Biochemist: Which surface does this 87-residue minibinder cover on PduH, a protein from Mycobacteriaceae?

The target is: MSRDKGPTRPVIVVASVAAGPIEDAVLAGIEEEGVPFVVDRDVDRAEGADAAALARVAALRSPLGVGVGIDAAQGICVQPEKVADPMADLMSPPGAGAETARVLGHDAARICVGLPLKGAGRRGT

The starting binder is: GRYKAEEDGIRVQYFLDVDNGEVYVLQIVSNKDSGEVLGMVVDAKSPKEAIKLLKENLKYVEDYDEKVVKAYKRLNKRAIKAILAAQ

Backbone model:
């Protein structure tokens, strides 16, 4: 149990169960937009927590009001704090790949700053 | 509330929250055939400001695929009606 209510710095919280290529891609997307983040490995211990559940907790802890969840199966969810339920275009199933993960990182940051989203289904270079 | 629809390769999703006079709208329109995605956020201090911003957002979408623009315009009208109904 964390004693803190979350970071005091204006960061996106990335609740990620394990390091790896998918996490690296999400973080790269956030960093490319210039928005600060922290990775939280001390995630909810609820058995079977999926990316959406992780993201919701992360969003509540984020001073920027955006959480990202990356679960054990490498599913991804980007969750704005003000949105109660997950949105399909802000999620990725397991196995979607690093390119999709990177776009979701971009979109997490873009929600914070109010820029048009790139969308996980859209790929440029 | 949340609205979801998918037709002719166009997916539309939005979330609308009206709380203590503040309005938050997250809108996403995507074309699965072209891969084009239009996503926009409105976070306003009043229903009047939110409606103004939603109408102004139409000026920023003219370079998108025609199907996406049409879907976004319909989505905006629906969001405005919902904001008005929530007052």
């Amino acid at each position: 149990m964390s004693r803190d209510k979350g970071p005091t710095r204006p960061v996106i919280v990335v609740a990620s169960v394990a390091a790896g290529p998918i996490e690296d891609a999400v973080l790269a997307g956030i960093e490319e937009e210039g928005v600060p983040f922290v990775v939280d490995r001390d995630v909810d211990r609820a058995e079977g927590a999926d990316a959406a559940a992780l993201a919701r907790v992360a969003a509540l802890r984020s001073p920027l009001g955006v959480g990202v969840g990356i679960d054990a199966a490498q599913g991804i969810c980007v969750q704005p704090e003000k949105v109660a339920d997950p949105m399909a275009d802000l999620m990725s199933p397991p196995g979607a790949g690093a390119e999709t993960a990177r776009v979701l990182g971009h979109d997490a940051a873009r929600i914070c700053v109010g820029l048009p989203l790139k969308g996980a289904g859209r790929r440029g270079t | 509330g949340r609205y979801k629809a998918e037709e002719d390769g166009i997916r539309v999703q939005y979330f609308l929250d009206v709380d203590n006079g503040e309005v938050y709208v997250l809108q996403i329109v995507s074309n699965k055939d072209s891969g084009e995605v239009l996503g926009m956020v409105v976070d306003a201090k009043s229903p009047k400001e939110a409606i103004k911003l939603l109408k102004e957002n139409l000026k920023y979408v003219e370079d998108y695929d025609e199907k996406v623009v049409k879907a976004y315009k319909r989505l905006n009208k629906r969001a405005i009606k919902a904001i008005l109904a929530a007052q």

Structural biologist: The site consists mostly of two loops, one near the target's C terminus. Every structure and effect we discuss is predicted, and none rests on a binding measurement. Each mutant is compared with the template, meaning the best design so far.

Biochemist: Would swapping phenylalanine 15 to methionine and tyrosine 24 to glutamate make the binder better?

Structural biologist: Probably not; it looks worse. The binder's second and third strands each lose an aromatic ring. Neither this mutant nor the start can be placed reliably on the target, so contacts cannot explain the drop.

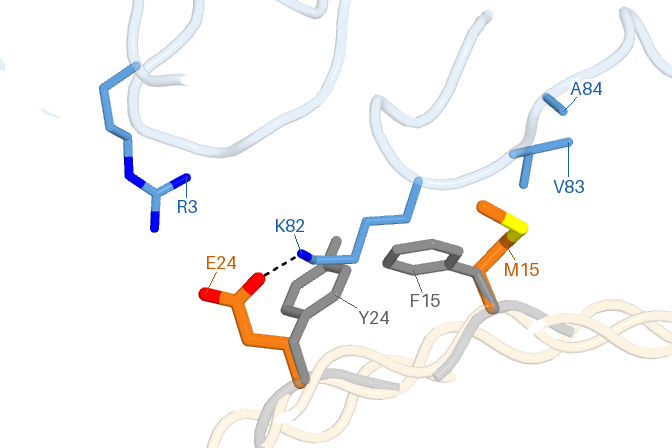
Phenylalanine 15 to methionine and tyrosine 24 to glutamate, with the old binder laid onto the new pose, old side chains gray, new ones orange, and target Arg3, Lys82, Val83 and Ala84 blue. Dashes in these pictures mark polar contacts in a single prediction; only those that persist from model to model count as bonds in the text.

Biochemist: Do glutamate 36 to glutamine and valine 37 to glutamine disrupt association with the target?

Structural biologist: Yes, predicted association suffers. The fourth strand loses a negative charge and a small hydrophobic side chain, but the binder's placement is again too uncertain to say which matters. The start remains the template.

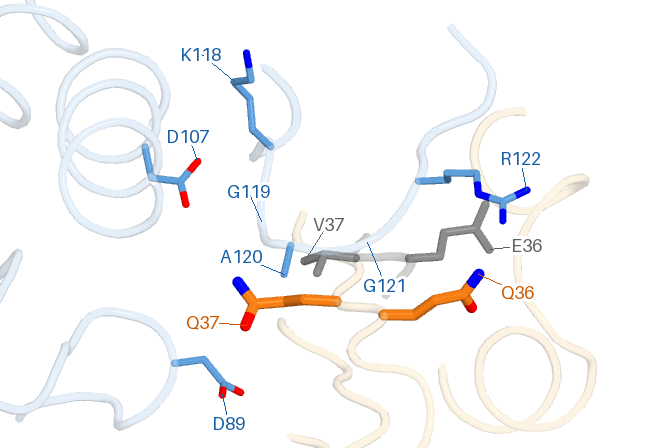
Glutamate 36 to glutamine and valine 37 to glutamine, with target Asp89, Asp107 and Lys118 through Arg122.

Biochemist: If we swap arginine 2 to histidine, do we lose affinity?

Structural biologist: No, predicted affinity stays about level. His2, in a binder loop, only grazes target Asp85 and Met87, and the arginine has no dependable placement for comparison. The swap is not kept.

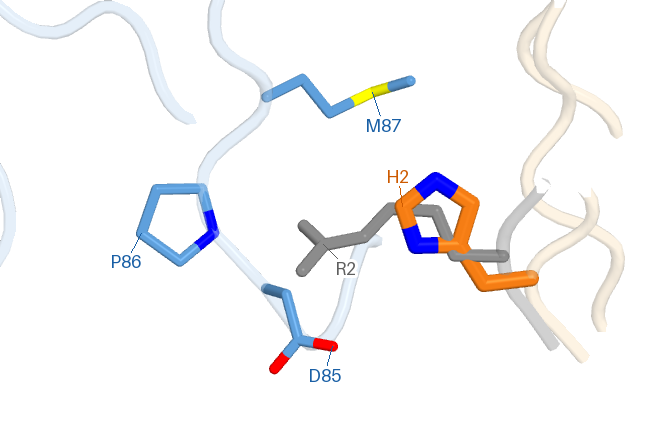
Arginine 2 to histidine, with target Asp85, Pro86 and Met87.

Biochemist: Would isoleucine 28 to methionine and serine 34 to threonine improve the binder?

Structural biologist: Probably, yes, and by a lot. The binder now has a defined placement, with Met28 on its third strand resting against target Asp89, and loop residue Thr34 brushing target Arg123. Flexible, unbranched methionine may fit where isoleucine cannot, though the swaps' effects cannot be separated. Both enter the template.

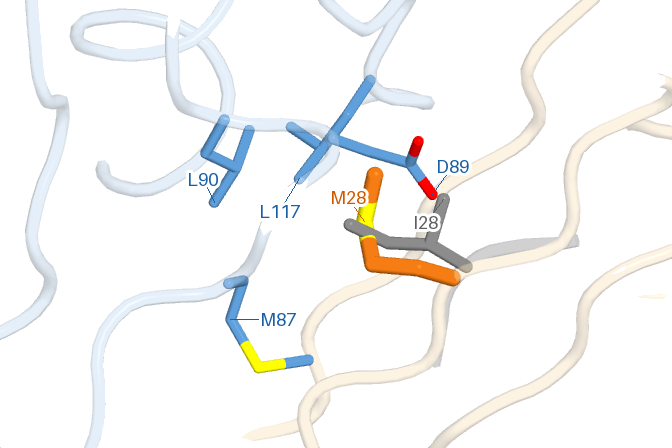
Isoleucine 28 to methionine, with target Met87, Asp89, Leu90 and Leu117.

Biochemist: Does aspartate 43 to tryptophan disrupt association?

Structural biologist: Yes, severely, in the prediction. Asp43, on the binder's fourth strand, forms a salt bridge with target Lys82, whereas tryptophan finds no lasting partner. Binder Tyr24 also leaves target Val83, although Met28 gains target Met87. Putting a bulky ring in place of a small acid may unsettle this edge of the interface. Aspartate stays.

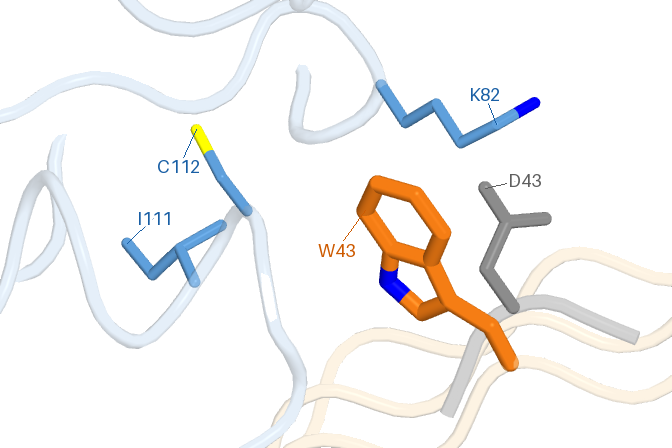
Aspartate 43 to tryptophan, with target Lys82, Ile111 and Cys112.

Biochemist: If we change valine 37 to aspartate, do we lose affinity?

Structural biologist: Yes, predicted affinity falls sharply. Val37, on the same strand, lies against target Asp89, Lys118 and Gly119, and the mutant has no settled position. A carboxylate there would probably be costly to bury and repelled by Asp89. The template keeps valine.

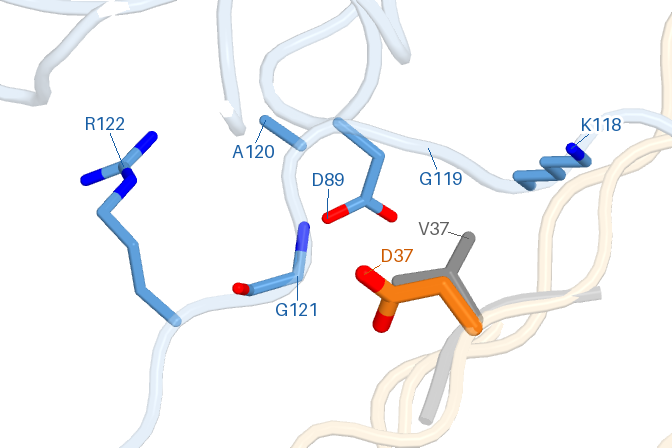
Valine 37 to aspartate, laid onto the template's pose, with target Asp89 and Lys118 through Arg122.

Biochemist: Would glycine 39 to tyrosine and methionine 40 to isoleucine make it better?

Structural biologist: Probably not; it looks far worse. In the template's fourth strand, Gly39 makes a backbone-to-backbone hydrogen bond with target Leu117, and Met40 sits against target Pro116. The mutant no longer docks convincingly. A large ring could prevent the backbones from meeting, or branched isoleucine could fit poorly. Neither swap is kept.

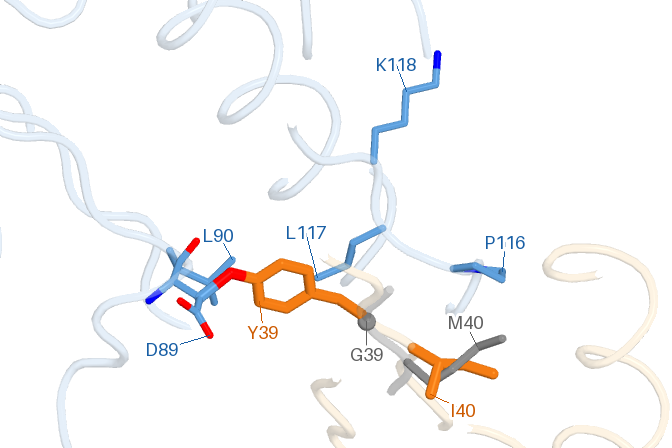
Glycine 39 to tyrosine and methionine 40 to isoleucine, with target Asp89, Leu90 and Pro116 through Lys118.

Biochemist: Do glutamine 13 to isoleucine and glutamate 22 to aspartate disrupt association?

Structural biologist: Yes, modelled association is badly disrupted. Binder Gln13, on the second strand, leans on target Met87, while Glu22, on the third, just reaches target Lys82. The mutant has no reliable placement. I suspect position 13, given its closer contact, but the shorter acid could contribute. The template stands.

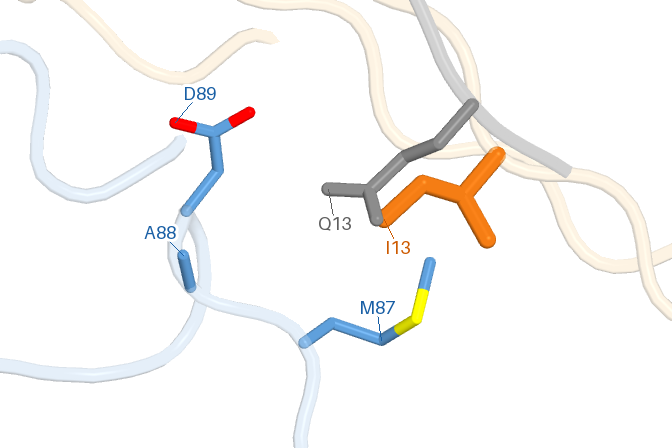
Glutamine 13 to isoleucine, laid onto the template's pose, with target Met87, Ala88 and Asp89.

Biochemist: If we swap tyrosine 64 to arginine, does affinity drop?

Structural biologist: Yes, computed affinity drops steeply. Tyr64, in a binder loop, only skims target Pro116 and Leu117, yet with arginine the whole arrangement becomes uncertain. Such light contact does not explain the loss; perhaps the ring supports the binder's own fold. Tyrosine stays.

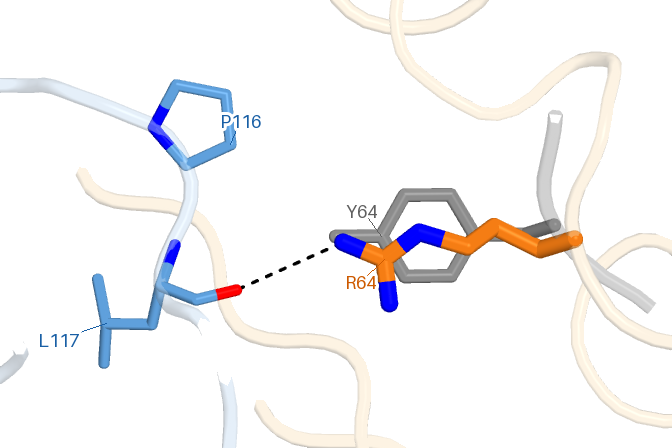
Tyrosine 64 to arginine, with target Pro116 and Leu117.

Biochemist: Would glutamine 13 to glutamate and leucine 38 to phenylalanine make the binder better?

Structural biologist: Probably, yes, by a wide margin. On the fourth strand, Leu38 hardly reaches target Pro116 and Leu117, whereas Phe38 presses against Pro116. Glu13 retains the contact with target Met87. Binder Met40 gains target Leu115, and binder Arg2 trades its salt bridge with target Asp85 for a hydrogen bond to that residue's backbone. Aromatic rings pair well with proline, which may help, but the gain belongs to the swaps jointly. This becomes the template.

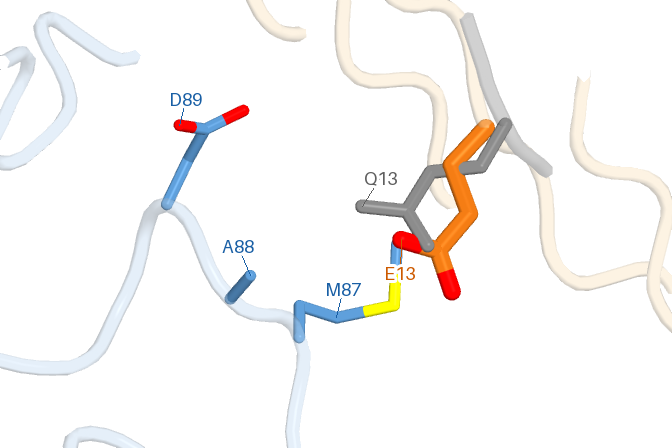
Glutamine 13 to glutamate, with target Met87, Ala88 and Asp89.

Biochemist: Do arginine 11 to serine and asparagine 20 to lysine disrupt association?

Structural biologist: No, predicted association is about the same. Serine gives up the salt bridge from Arg11, on the binder's second strand, to target Asp89, and loop position 20 has no persistent contact either way. The bridge seems dispensable, perhaps because water competes for both charges. The template is unchanged.

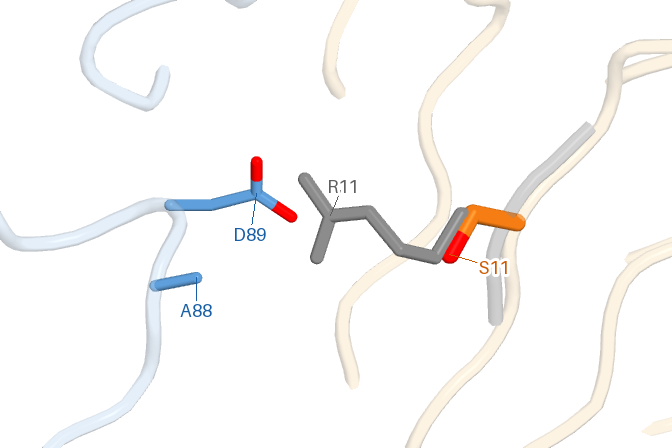
Arginine 11 to serine, with target Ala88 and Asp89.

Biochemist: If we combine arginine 2 to histidine with lysine 32 to arginine, do we lose affinity?

Structural biologist: No, affinity is expected to hold. His2 still lies against target Asp85 but lacks arginine's hydrogen bond. In another binder loop, Lys32 only brushes the target's tail, while Arg32 bonds backbone to backbone with target Gly124. These differences may cancel or simply matter little. Neither swap carries forward.

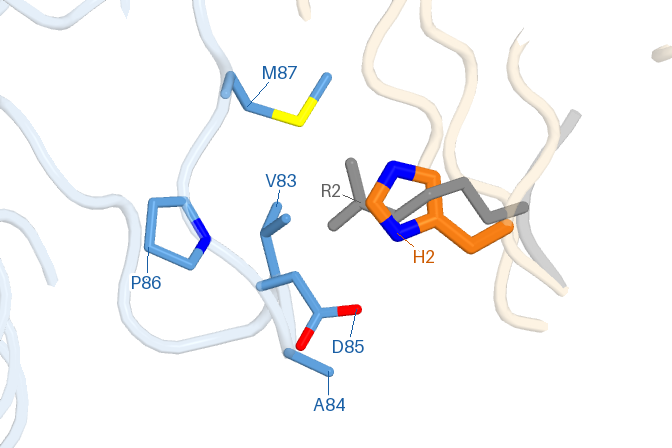
Arginine 2 to histidine, with target Val83 through Met87.

Biochemist: Would lysine 32 to glutamate and valine 37 to isoleucine improve it?

Structural biologist: Probably not; it looks unchanged. Glu32 loses the faint contact with the tail. Ile37 keeps target Lys118 and Gly119, exchanging Asp89 for Gly121. Position 37 apparently accepts a slightly larger hydrophobic side chain far more readily than an acid. We keep the same template.

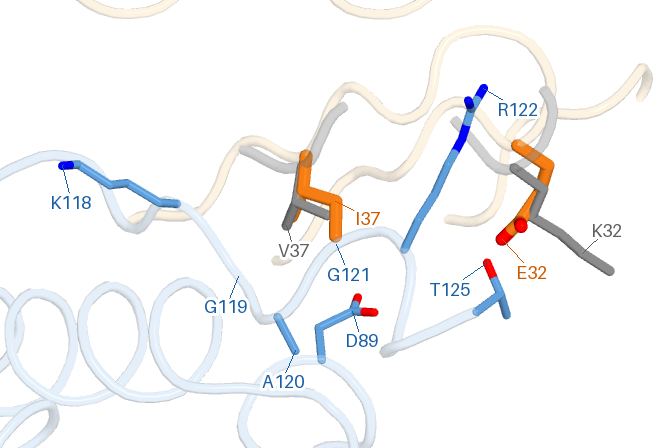
Lysine 32 to glutamate and valine 37 to isoleucine, with target Asp89, Lys118 through Arg122, and Thr125.

Biochemist: Do arginine 2 to isoleucine and leucine 26 to lysine disrupt association?

Structural biologist: Yes, the predicted disruption is large. In the template, Arg2 bonds to target Asp85, and Leu26, on the third strand, nestles against target Val83 and Met87. The mutant cannot be positioned with confidence. Lysine's charge in that hydrophobic patch is a plausible cause, though isoleucine may share the blame. Both are set aside.

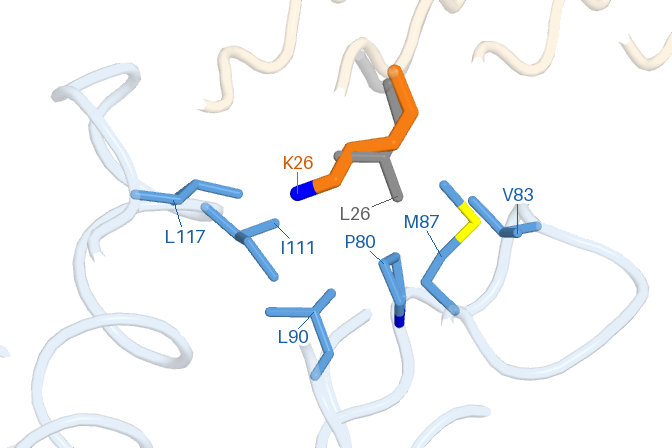
Leucine 26 to lysine, laid onto the template's pose, with target Pro80, Val83, Met87, Leu90, Ile111 and Leu117.

Biochemist: If we swap arginine 2 to leucine, do we lose affinity?

Structural biologist: No, we are predicted to gain it. Leu2 gives up the hydrogen bond to target Asp85 but still touches it, and adds target Val83 and Met87. It probably covers this hydrophobic patch better than arginine or histidine. Binder Glu13 gains a hydrogen bond to the backbone of target Asp89, and Met28 shifts from Asp89 to target Leu90. Binder Tyr24 loses Val83, and Asp43 loses its bridge to target Lys82, so those same losses may not be what hurts the tryptophan mutant. Leu2 joins the template.

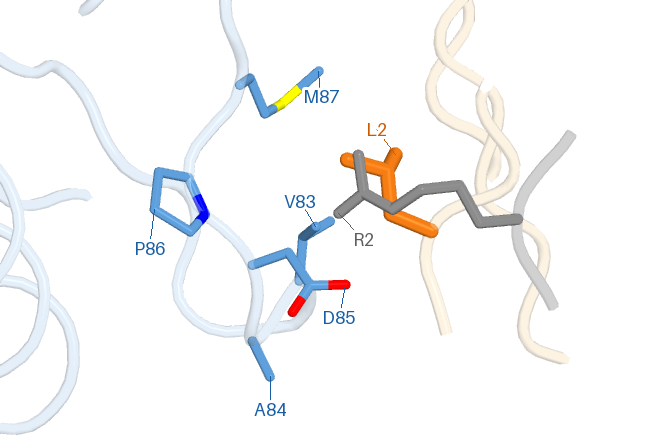
Arginine 2 to leucine, with target Val83 through Met87.

Biochemist: Would glutamate 13 to methionine and phenylalanine 15 to isoleucine make the binder better?

Structural biologist: Probably not; it looks worse. Glu13 hydrogen-bonds to the backbone of target Ala88 and Asp89, despite Asp89's like charge, whereas Met13 makes no stable contact. Phe15 covers target Lys82 and Val83, but Ile15 reaches only Val83. Binder Leu2 loses target Asp85 and Met87, and Met28 slips from Leu90 back to Asp89, although binder Tyr60 gains target Leu115. Either swap could loosen the second strand's hold, and neither is kept.

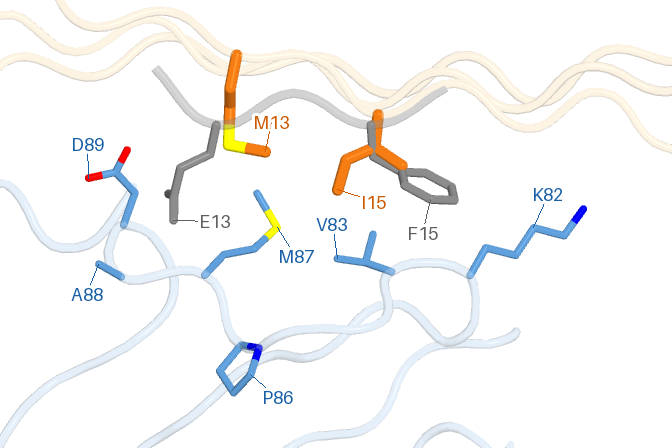
Glutamate 13 to methionine and phenylalanine 15 to isoleucine, with target Lys82, Val83 and Pro86 through Asp89.

Biochemist: Which design ranks highest overall?

Structural biologist: The one carrying Leu2, Glu13, Met28, Thr34 and Phe38. It ranks far above the start, and its interface is predicted with confidence.

Its sequence is: GLYKAEEDGIRVEYFLDVDNGEVYVLQMVSNKDTGEVFGMVVDAKSPKEAIKLLKENLKYVEDYDEKVVKAYKRLNKRAIKAILAAQ

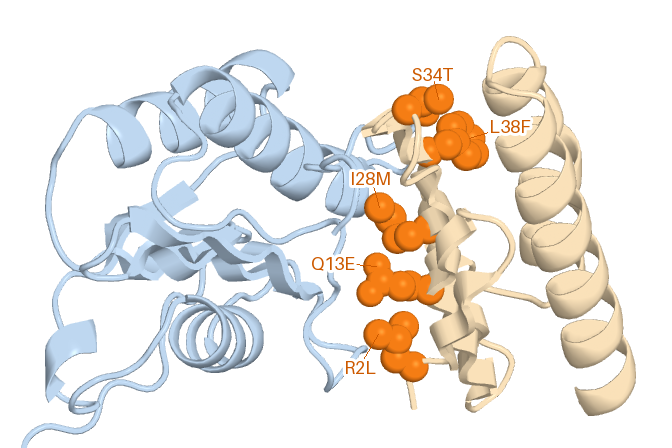
The whole final complex, with the target pale blue, the binder pale orange, and side chains that differ from the start as orange spheres.

Biochemist: So what does this target want from a binder?

Structural biologist: The predictions favor hydrophobic cover for target Val83, Met87 and Leu90, supplied by binder Leu2, Phe15, Leu26 and Met28, with a polar side chain such as glutamate at 13 to reach the target's backbone. Along the target's other loop, they favor valine or isoleucine at binder position 37, an aromatic ring at 38 and methionine at 40 against target Pro116, and glycine at 39, where the backbones meet. Several of these preferences come from paired swaps and remain tentative.

Binder positions 11, 20 and 32 appear tolerant. The predictions argue against an acid at 37, tryptophan at 43 and arginine at 64, and, less certainly, against a charge at 26, bulk at 39, a purely hydrophobic side chain at 13 or losing the ring at 15.